The target is a RelE/ParE family toxin from a toxin-antitoxin system of Rhizobiaceae.

Target sequence: MKYTVRLSVAAQRDIDALVDYLVVHAGEPVAQAYIDRLQTFLKGFQSFPKRGTVRSEIRDGLRIVGFERSLSIAFTVKGETVYILRVMSGGQELRLYDE

Starting antibody Fv, each chain numbered sequentially: VH: QVELVQSGAEVKKPGESLKISCKGSGYTFTDYYLGWVRQAPGKGLEWMGEIYPEDGDAEYSPSFQGQVTISADKSISTAYLQWSSLKASDTAMYYCARRNGDTNSLDYWGQGTLVTVSS VL: DIALTQPASVSGSPGQSITISCTGTSSNIGDNDSVSWYQQHPGKAPKLMIYEVSKRPSGVSNRFSGSKSGNTASLTISGLQAEDEADYYCSSVELRLVQLVFGGGTKLTVL

The two are predicted to dock like this:
């Protein structure tokens, strides 16, 4: 089956903050190339949703997958939908309930 | 009783076009991705890409992007692999396979279609 | 193009255990559990032997087992039999390309 991918409000805010950070510290061309790759990676959940490590000890159904050794993406698969919960840099603590 | 039945062997010349088929039965054809795998003589398996027959959305491995066309006709439960201009290097066995979306495994395979391209 | 690395060949005697390795990177083996193994006898289509690293489809002998550590997956065949002589391929999802990838294949010879 083909899955629907939905970003939580928190995940969208995580991405917005990442964009702001990369523009300031790496410049717009590097930031844009990175975000393009991230968007392609997130779209890939439509075809291959059950990836990463299951972390049921944190939250039932929670999965974590890395992106380019720089991000951790927290998500869950329910029915035919993938919910992207958070997009976190390597130094951030996992906070599933932050808004 | 899931079956994938492929069209018969083909002998072609460089520059000719070709369309081979894979017909699925014993399952809901539109619920699964259907992929194509190439095996050159004496060589290993190469993933070419796949299609979701419900909406016709095809994705390609980088090595095959622009080299082939993957399509499907869901009304007859059939997927296709097509070349507009064959090369001698296209000589290979071509398999179709159903991808299990939960496990990402290729759980059922067609019998293969041998394509020979020579002058 | 991304490929998973397998030894070209492995051999064993009937009754022995052998292991075939499949080495990749974090983006294809390390960060997901979509590792599968396929057996291919000459002139035949491949057959799924192991999925999700270590699970067996119905009808596959429990002599076949799978595991993964870091970026390396392994297929172990215990109680080796003559009919196990075949080519074996690993596969996984390359997350950066959103595509399946195969290993180069391993020819298993019995005796």
């Amino acid at each position: 089956m083909k899955y629907t991918v939905r970003l939580s409000v928190a995940a969208q805010r995580d991405i917005d903050a990442l964009v702001d950070y990369l523009v300031v510290h790496a410049g717009e061309p590097v930031a844009q190339a990175y975000i393009d790759r991230l968007q392609t990676f997130l779209k890939g959940f439509q075809s291959f949703p059950k990836r990463g490590t299951v972390r049921s000890e944190i939250r039932d159904g929670l999965r974590i997958v890395g992106f380019e050794r720089s991000l951790s993406i927290a998500f869950t698969v329910k029915g035919e939908t993938v919910y992207i919960l958070r997009v976190m840099s390597g130094g951030q603590e996992l906070r599933l309930y932050d808004e | 009783q899931v079956e994938l039945v492929q069209s018969g062997a083909e002998v072609k010349k460089p520059g000719e076009s070709l369309k081979i088929s894979c017909k699925g039965s014993g399952y809901t054809f539109t619920d699964y991705y259907l992929g194509w795998v190439r095996q050159a003589p004496g060589k290993g398996l190469e993933w070419m890409g796949e299609i979701y027959p419900e909406d016709g959305d095809a994705e390609y491995s980088p090595s095959f992007q622009g080299q082939v066309t993957i399509s499907a006709d869901k009304s007859i439960s059939t997927a296709y692999l097509q070349w507009s201009s064959l090369k001698a290097s296209d000589t290979a066995m071509y398999y179709c396979a159903r991808r299990n979306g939960d496990t990402n495994s290729l759980d059922y395979w067609g019998q293969g279609t041998l394509v020979t391209v020579s002058s | 193009d991304i490929a998973l690395t397998q030894p070209a060949s492995v051999s064993g005697s009937p009754g022995q255990s052998i292991t075939i390795s499949c080495t990749g990177t974090s983006s294809n083996i390390g960060d997901n559990d979509s590792v599968s193994w396929y057996q291919q006898h000459p002139g035949k289509a491949p057959k799924l032997m192991i999925y999700e690293v270590s699970k067996r489809p119905s009808g596959v002998s429990n002599r076949f087992s799978g595991s993964k550590s870091g970026n390396t997956a392994s297929l172990t065949i215990s109680g080796l039999q003559a009919e196990d002589e075949a080519d074996y391929y690993c596969s996984s999802v390359e997350l950066r390309l959103v595509q399946l990838v195969f290993g180069g294949g391993t020819k298993l010879t019995v005796l």

All structures and changes in binding here are computed predictions, unconfirmed by measurement.

Q: Heavy Y52 rests against target M1 and K2 and hydrogen-bonds to K2's backbone, while heavy R99 bonds to target S47's backbone and touches F48. Is heavy Y52P+R99Q likely to make the binder stickier?

A: No, likely less sticky. No reliable pose emerges. Losing both hydrogen-bonding side chains may matter, but their effects cannot be separated.

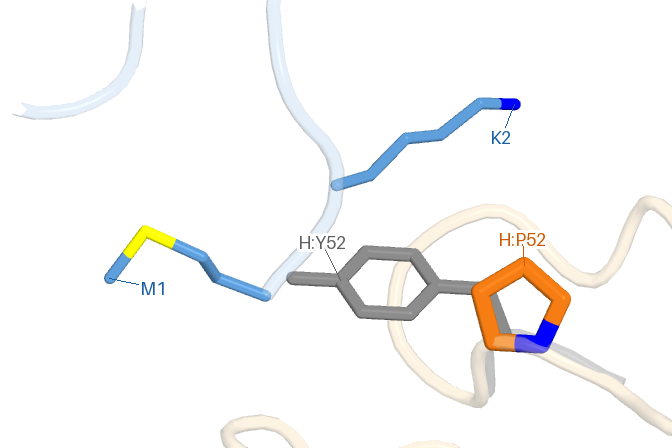
Heavy Y52P overlaid on the parent's pose by target M1 and K2, with the old side chain gray, the new orange and target residues blue. Each close-up shows one of several predicted models, with close polar atoms joined by dashes; the description keeps to bonds found in a majority of the models.

Q: Light V98 sits against target G44 and F48. True or false: light V98F would boost predicted affinity.

A: False; predicted affinity goes down. The pose is uncertain, but a phenyl ring may be too bulky this close to the target's helix.

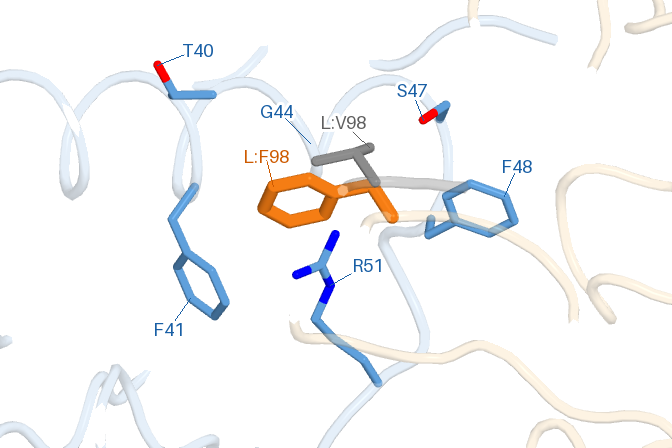
Light V98F with target G44, F48 and their neighbours.

Q: Heavy R99Y alone replaces the arginine contacting target S47 and F48. How does this candidate fare against the parent sequence?

A: It is predicted to fare worse, with no dependable pose. Tyrosine probably cannot reproduce arginine's flexible reach to the target backbone.

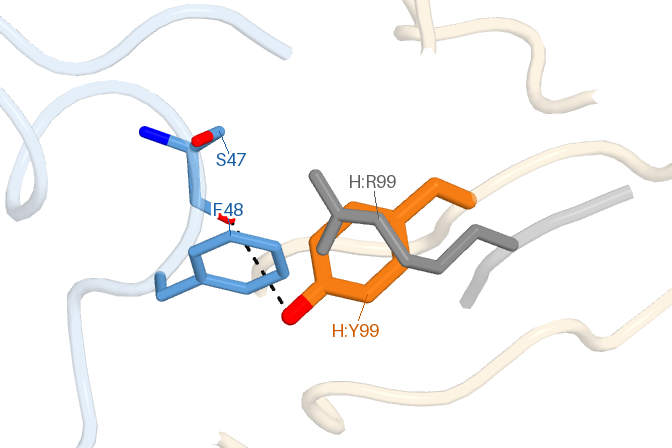
Heavy R99Y with target S47 and F48.

Q: Heavy G101 only grazes target P49, and light V98 touches target G44 and F48. Assume heavy G101K + light V98A were introduced. Is binding predicted to drop?

A: No, it is predicted to rise sharply, and this becomes the parent sequence. Heavy K101 lies against target M1 and Y3 and forms a salt bridge with E80, while light A98 keeps the F48 contact. Heavy D31 and Y33 lose their hold on target M1 and S47, respectively. The new charge pair plausibly helps, though neither mutation is tested alone.

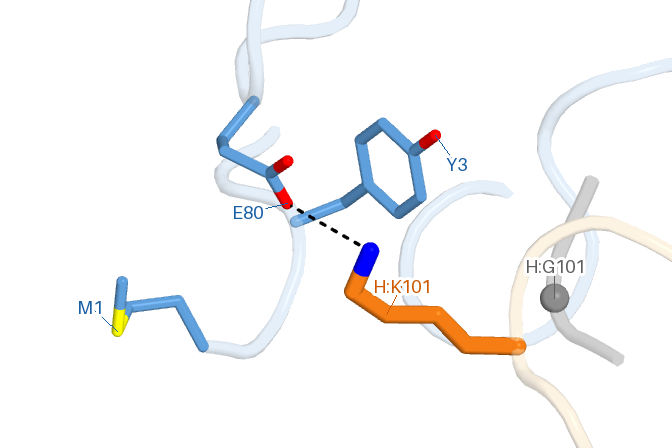
Heavy G101K with target M1, Y3 and E80.

Q: Heavy Y52 now bonds to target M1's backbone and touches K2, and light L100 leans on target F48. Is heavy Y52L + light L100K likely to make the binder stickier?

A: No, likely less sticky. Both replacements still touch those partners, but leucine lacks the hydrogen-bonding hydroxyl, and lysine brings charge to a hydrophobic patch. Either could be responsible.

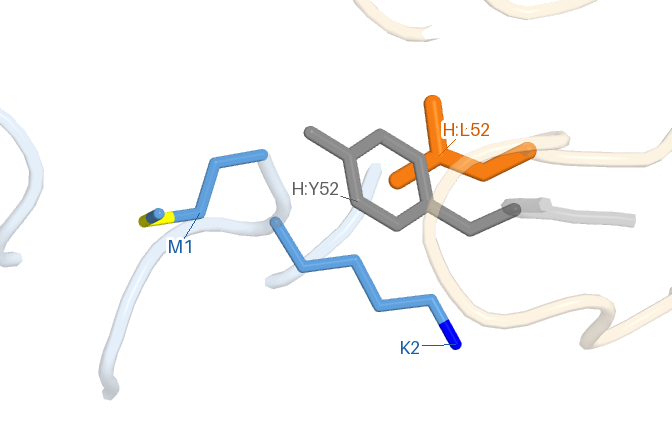
Heavy Y52L with target M1 and K2.

Q: Heavy N104, in CDR-H3, touches target F48. True or false: heavy N104H would boost predicted affinity.

A: True, predicted affinity goes up, and the mutation joins the parent sequence. Histidine contacts both target F48 and K50, and heavy D102 also settles against K50. The flat ring probably covers this target loop more fully.

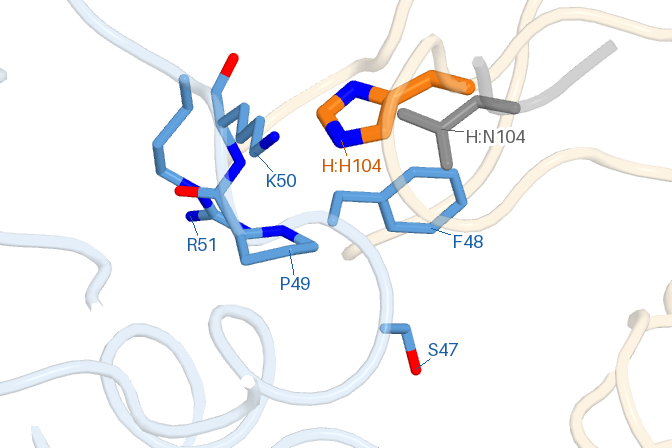
Heavy N104H with target S47 through R51.

Q: Heavy Y33A trims a CDR-H1 ring that merely brushes target K2, Q46 and S47. How does this candidate compare with the parent sequence?

A: It is predicted to fare worse. Alanine makes no lasting contact. Heavy Y52 trades its bonds to target M1 and K2 for one to S47, and heavy E59 replaces D55 in pairing with target K2. The ring may therefore help position its neighbours.

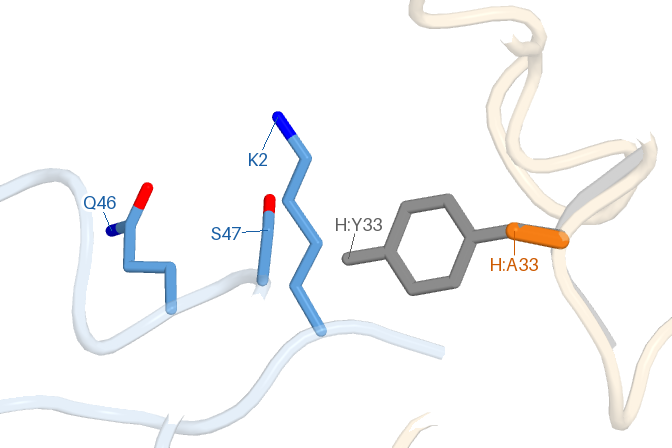
Heavy Y33A with target K2, Q46 and S47.

Q: Heavy Y52, in CDR-H2, lies against target M1 and K2 and bonds to both backbones. Assume heavy Y52D were introduced. Is binding predicted to drop?

A: Yes, it is predicted to drop. Aspartate touches target M1 and pairs with K2, but loses the backbone bonds. With heavy D55 and D57 already nearby, another acid probably offers too little compensation.

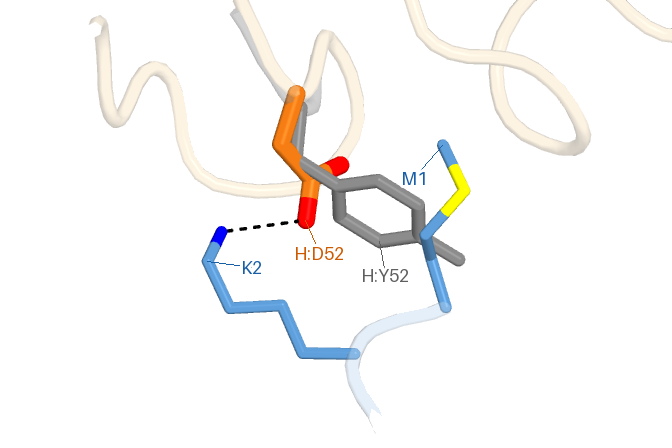
Heavy Y52D with target M1 and K2.

Q: Heavy H104 nestles against target F48 and K50. Is heavy H104R likely to make the binder stickier?

A: No, likely far less sticky. Without a trustworthy pose the cause is unclear, but a long, positive side chain may fit poorly beside target K50.

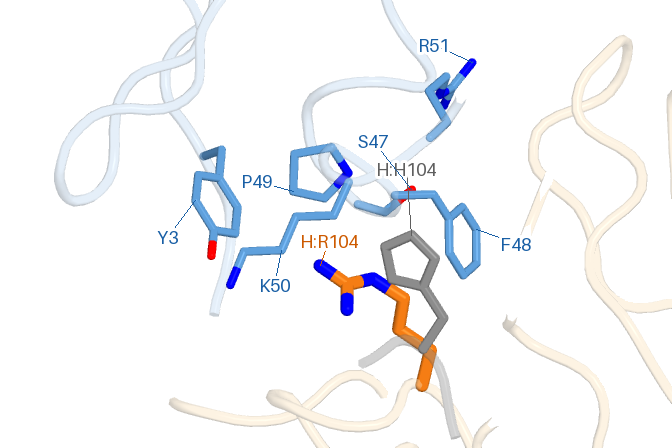
Heavy H104R with target F48, K50 and their neighbours.

Q: Heavy D102 hydrogen-bonds to target Y3 and forms a salt bridge with K50. True or false: heavy D102Y would boost predicted affinity.

A: False; predicted affinity goes down. Tyrosine touches target Y3 and bonds to E80, which apparently does not repay the lost charge pair.

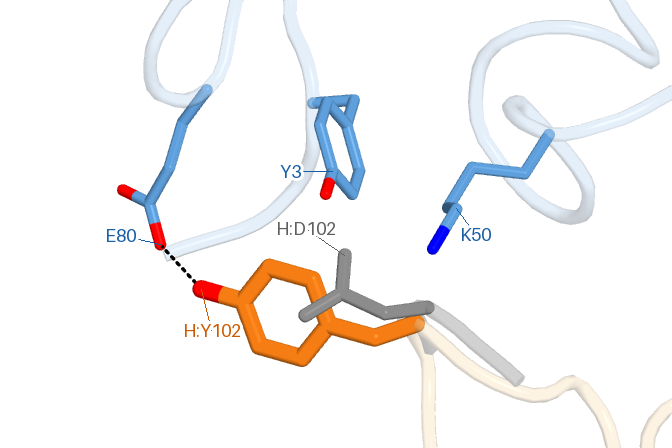
Heavy D102Y with target Y3, K50 and E80.

Q: Light D31Q changes a CDR-L1 residue whose only contact is a backbone-to-backbone hydrogen bond with target G52. How does this candidate fare?

A: It is predicted to fare better and becomes the parent sequence. Glutamine keeps that bond, lies along target V65 and G66, and hydrogen-bonds to G66's backbone. Its extra length seems to bring the amide within reach of this strand.

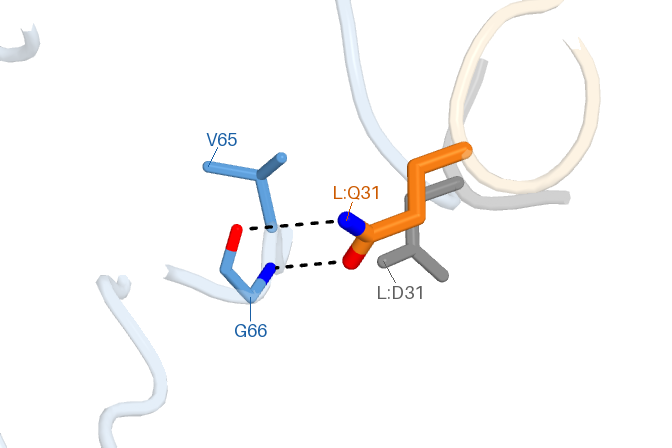
Light D31Q with target V65 and G66.

Q: Heavy K101 bonds to target M1's backbone, touches Y3 and pairs with E80. Assume heavy K101E were introduced. Is binding predicted to drop?

A: Yes, it is predicted to drop steeply. Glutamate still engages target M1 and Y3, but the salt bridge disappears. Like charges probably repel here, suggesting that lysine's positive charge matters.

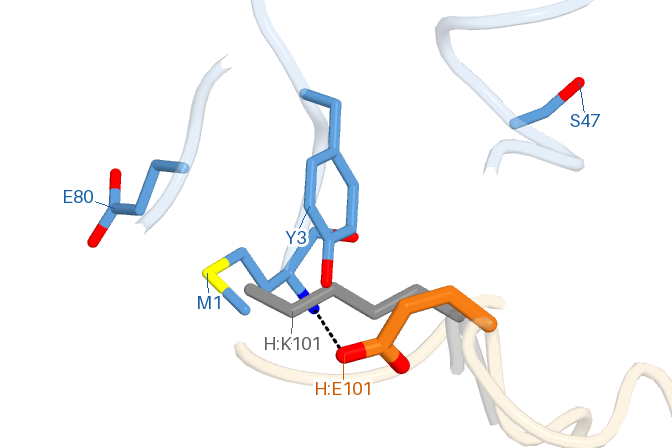
Heavy K101E with target M1, Y3, S47 and E80.

Q: Heavy R99 bonds to target S47's backbone, and both it and light A98 touch target F48. Is heavy R99Y + light A98D likely to make the binder stickier?

A: No, likely far less sticky, and the pose is unresolved. Heavy R99Y is unfavorable alone in an earlier parent, and an acid beside hydrophobic target F48 may add to the cost.

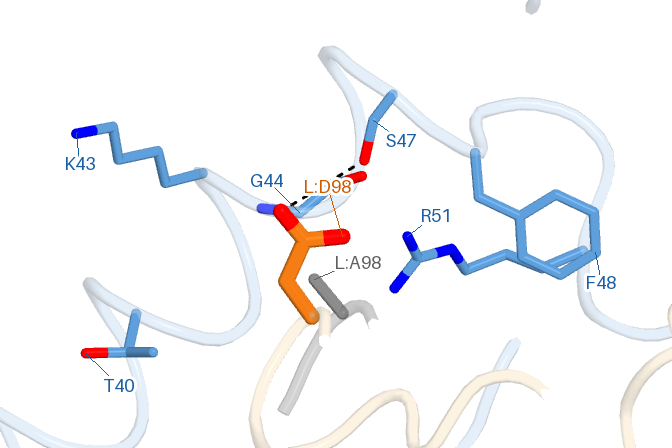
Light A98D with target G44, F48 and their neighbours.

Q: Light S34 only skims target K50. True or false: light S34D would boost predicted affinity.

A: False; predicted affinity goes down. Aspartate finds no stable partner, and heavy D102 and H104 no longer press against target K50. The added charge may disturb an existing arrangement around that lysine.

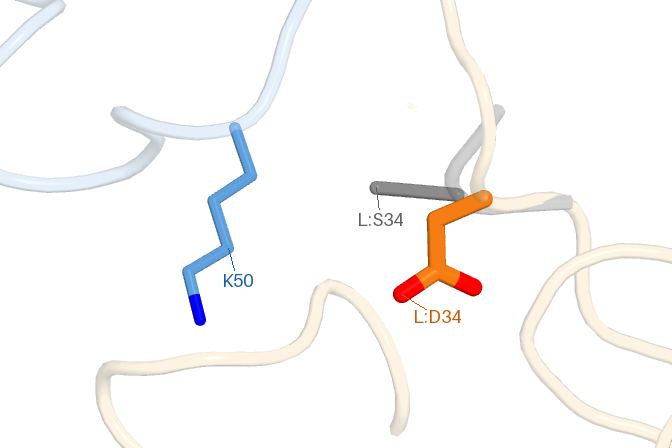
Light S34D with target K50.

Q: Light Q31L replaces the glutamine contacting target G52, V65 and G66. How does this candidate compare with the parent sequence?

A: It is predicted to fare much worse. Only the backbone bond to target G52 survives. Leucine's side chain cannot hydrogen-bond, which probably explains why it loses the strand.

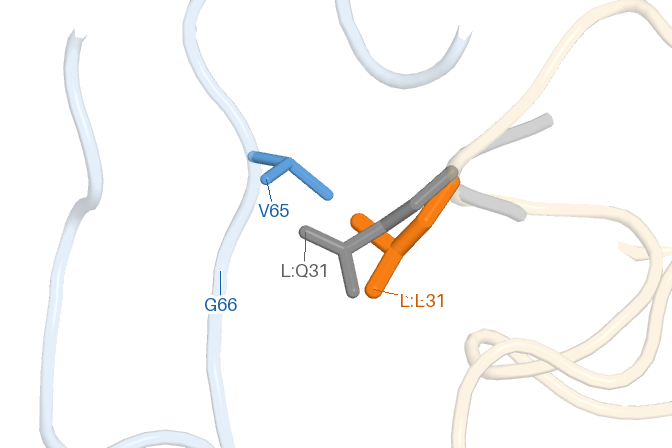
Light Q31L with target V65 and G66.

The best candidate overall carries heavy G101K+N104H and light D31Q+V98A, and is predicted to bind far better than the start.

Its sequence: VH: QVELVQSGAEVKKPGESLKISCKGSGYTFTDYYLGWVRQAPGKGLEWMGEIYPEDGDAEYSPSFQGQVTISADKSISTAYLQWSSLKASDTAMYYCARRNKDTHSLDYWGQGTLVTVSS VL: DIALTQPASVSGSPGQSITISCTGTSSNIGQNDSVSWYQQHPGKAPKLMIYEVSKRPSGVSNRFSGSKSGNTASLTISGLQAEDEADYYCSSVELRLAQLVFGGGTKLTVL

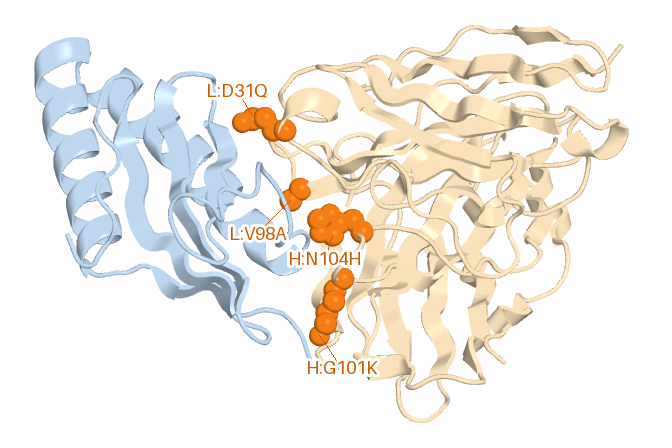
The final complex, with the target pale blue, the binder pale orange and side chains differing from the start as orange spheres.

The predictions favor a binder that surrounds target F48 with heavy R99 and H104 and light V93, A98 and L100. Heavy 99 suits an arginine that reaches target S47's backbone, heavy 104 a compact ring, and the light positions appear to suit nonpolar side chains, with a small one at 98.

Around this patch, they favor matched charges: heavy K101 with target E80, heavy D102 with target K50, and heavy D55 and D57 with target K2. They also favor side chains that bond to the target's backbone, heavy Y52 at M1 and K2 and light Q31 at G66, along with the supporting ring of heavy Y33.

They argue against bulk at light 98, new charges around target F48, an acid at heavy 101 or light 34, and giving up a backbone hydrogen bond for a hydrophobic side chain or an extra salt bridge.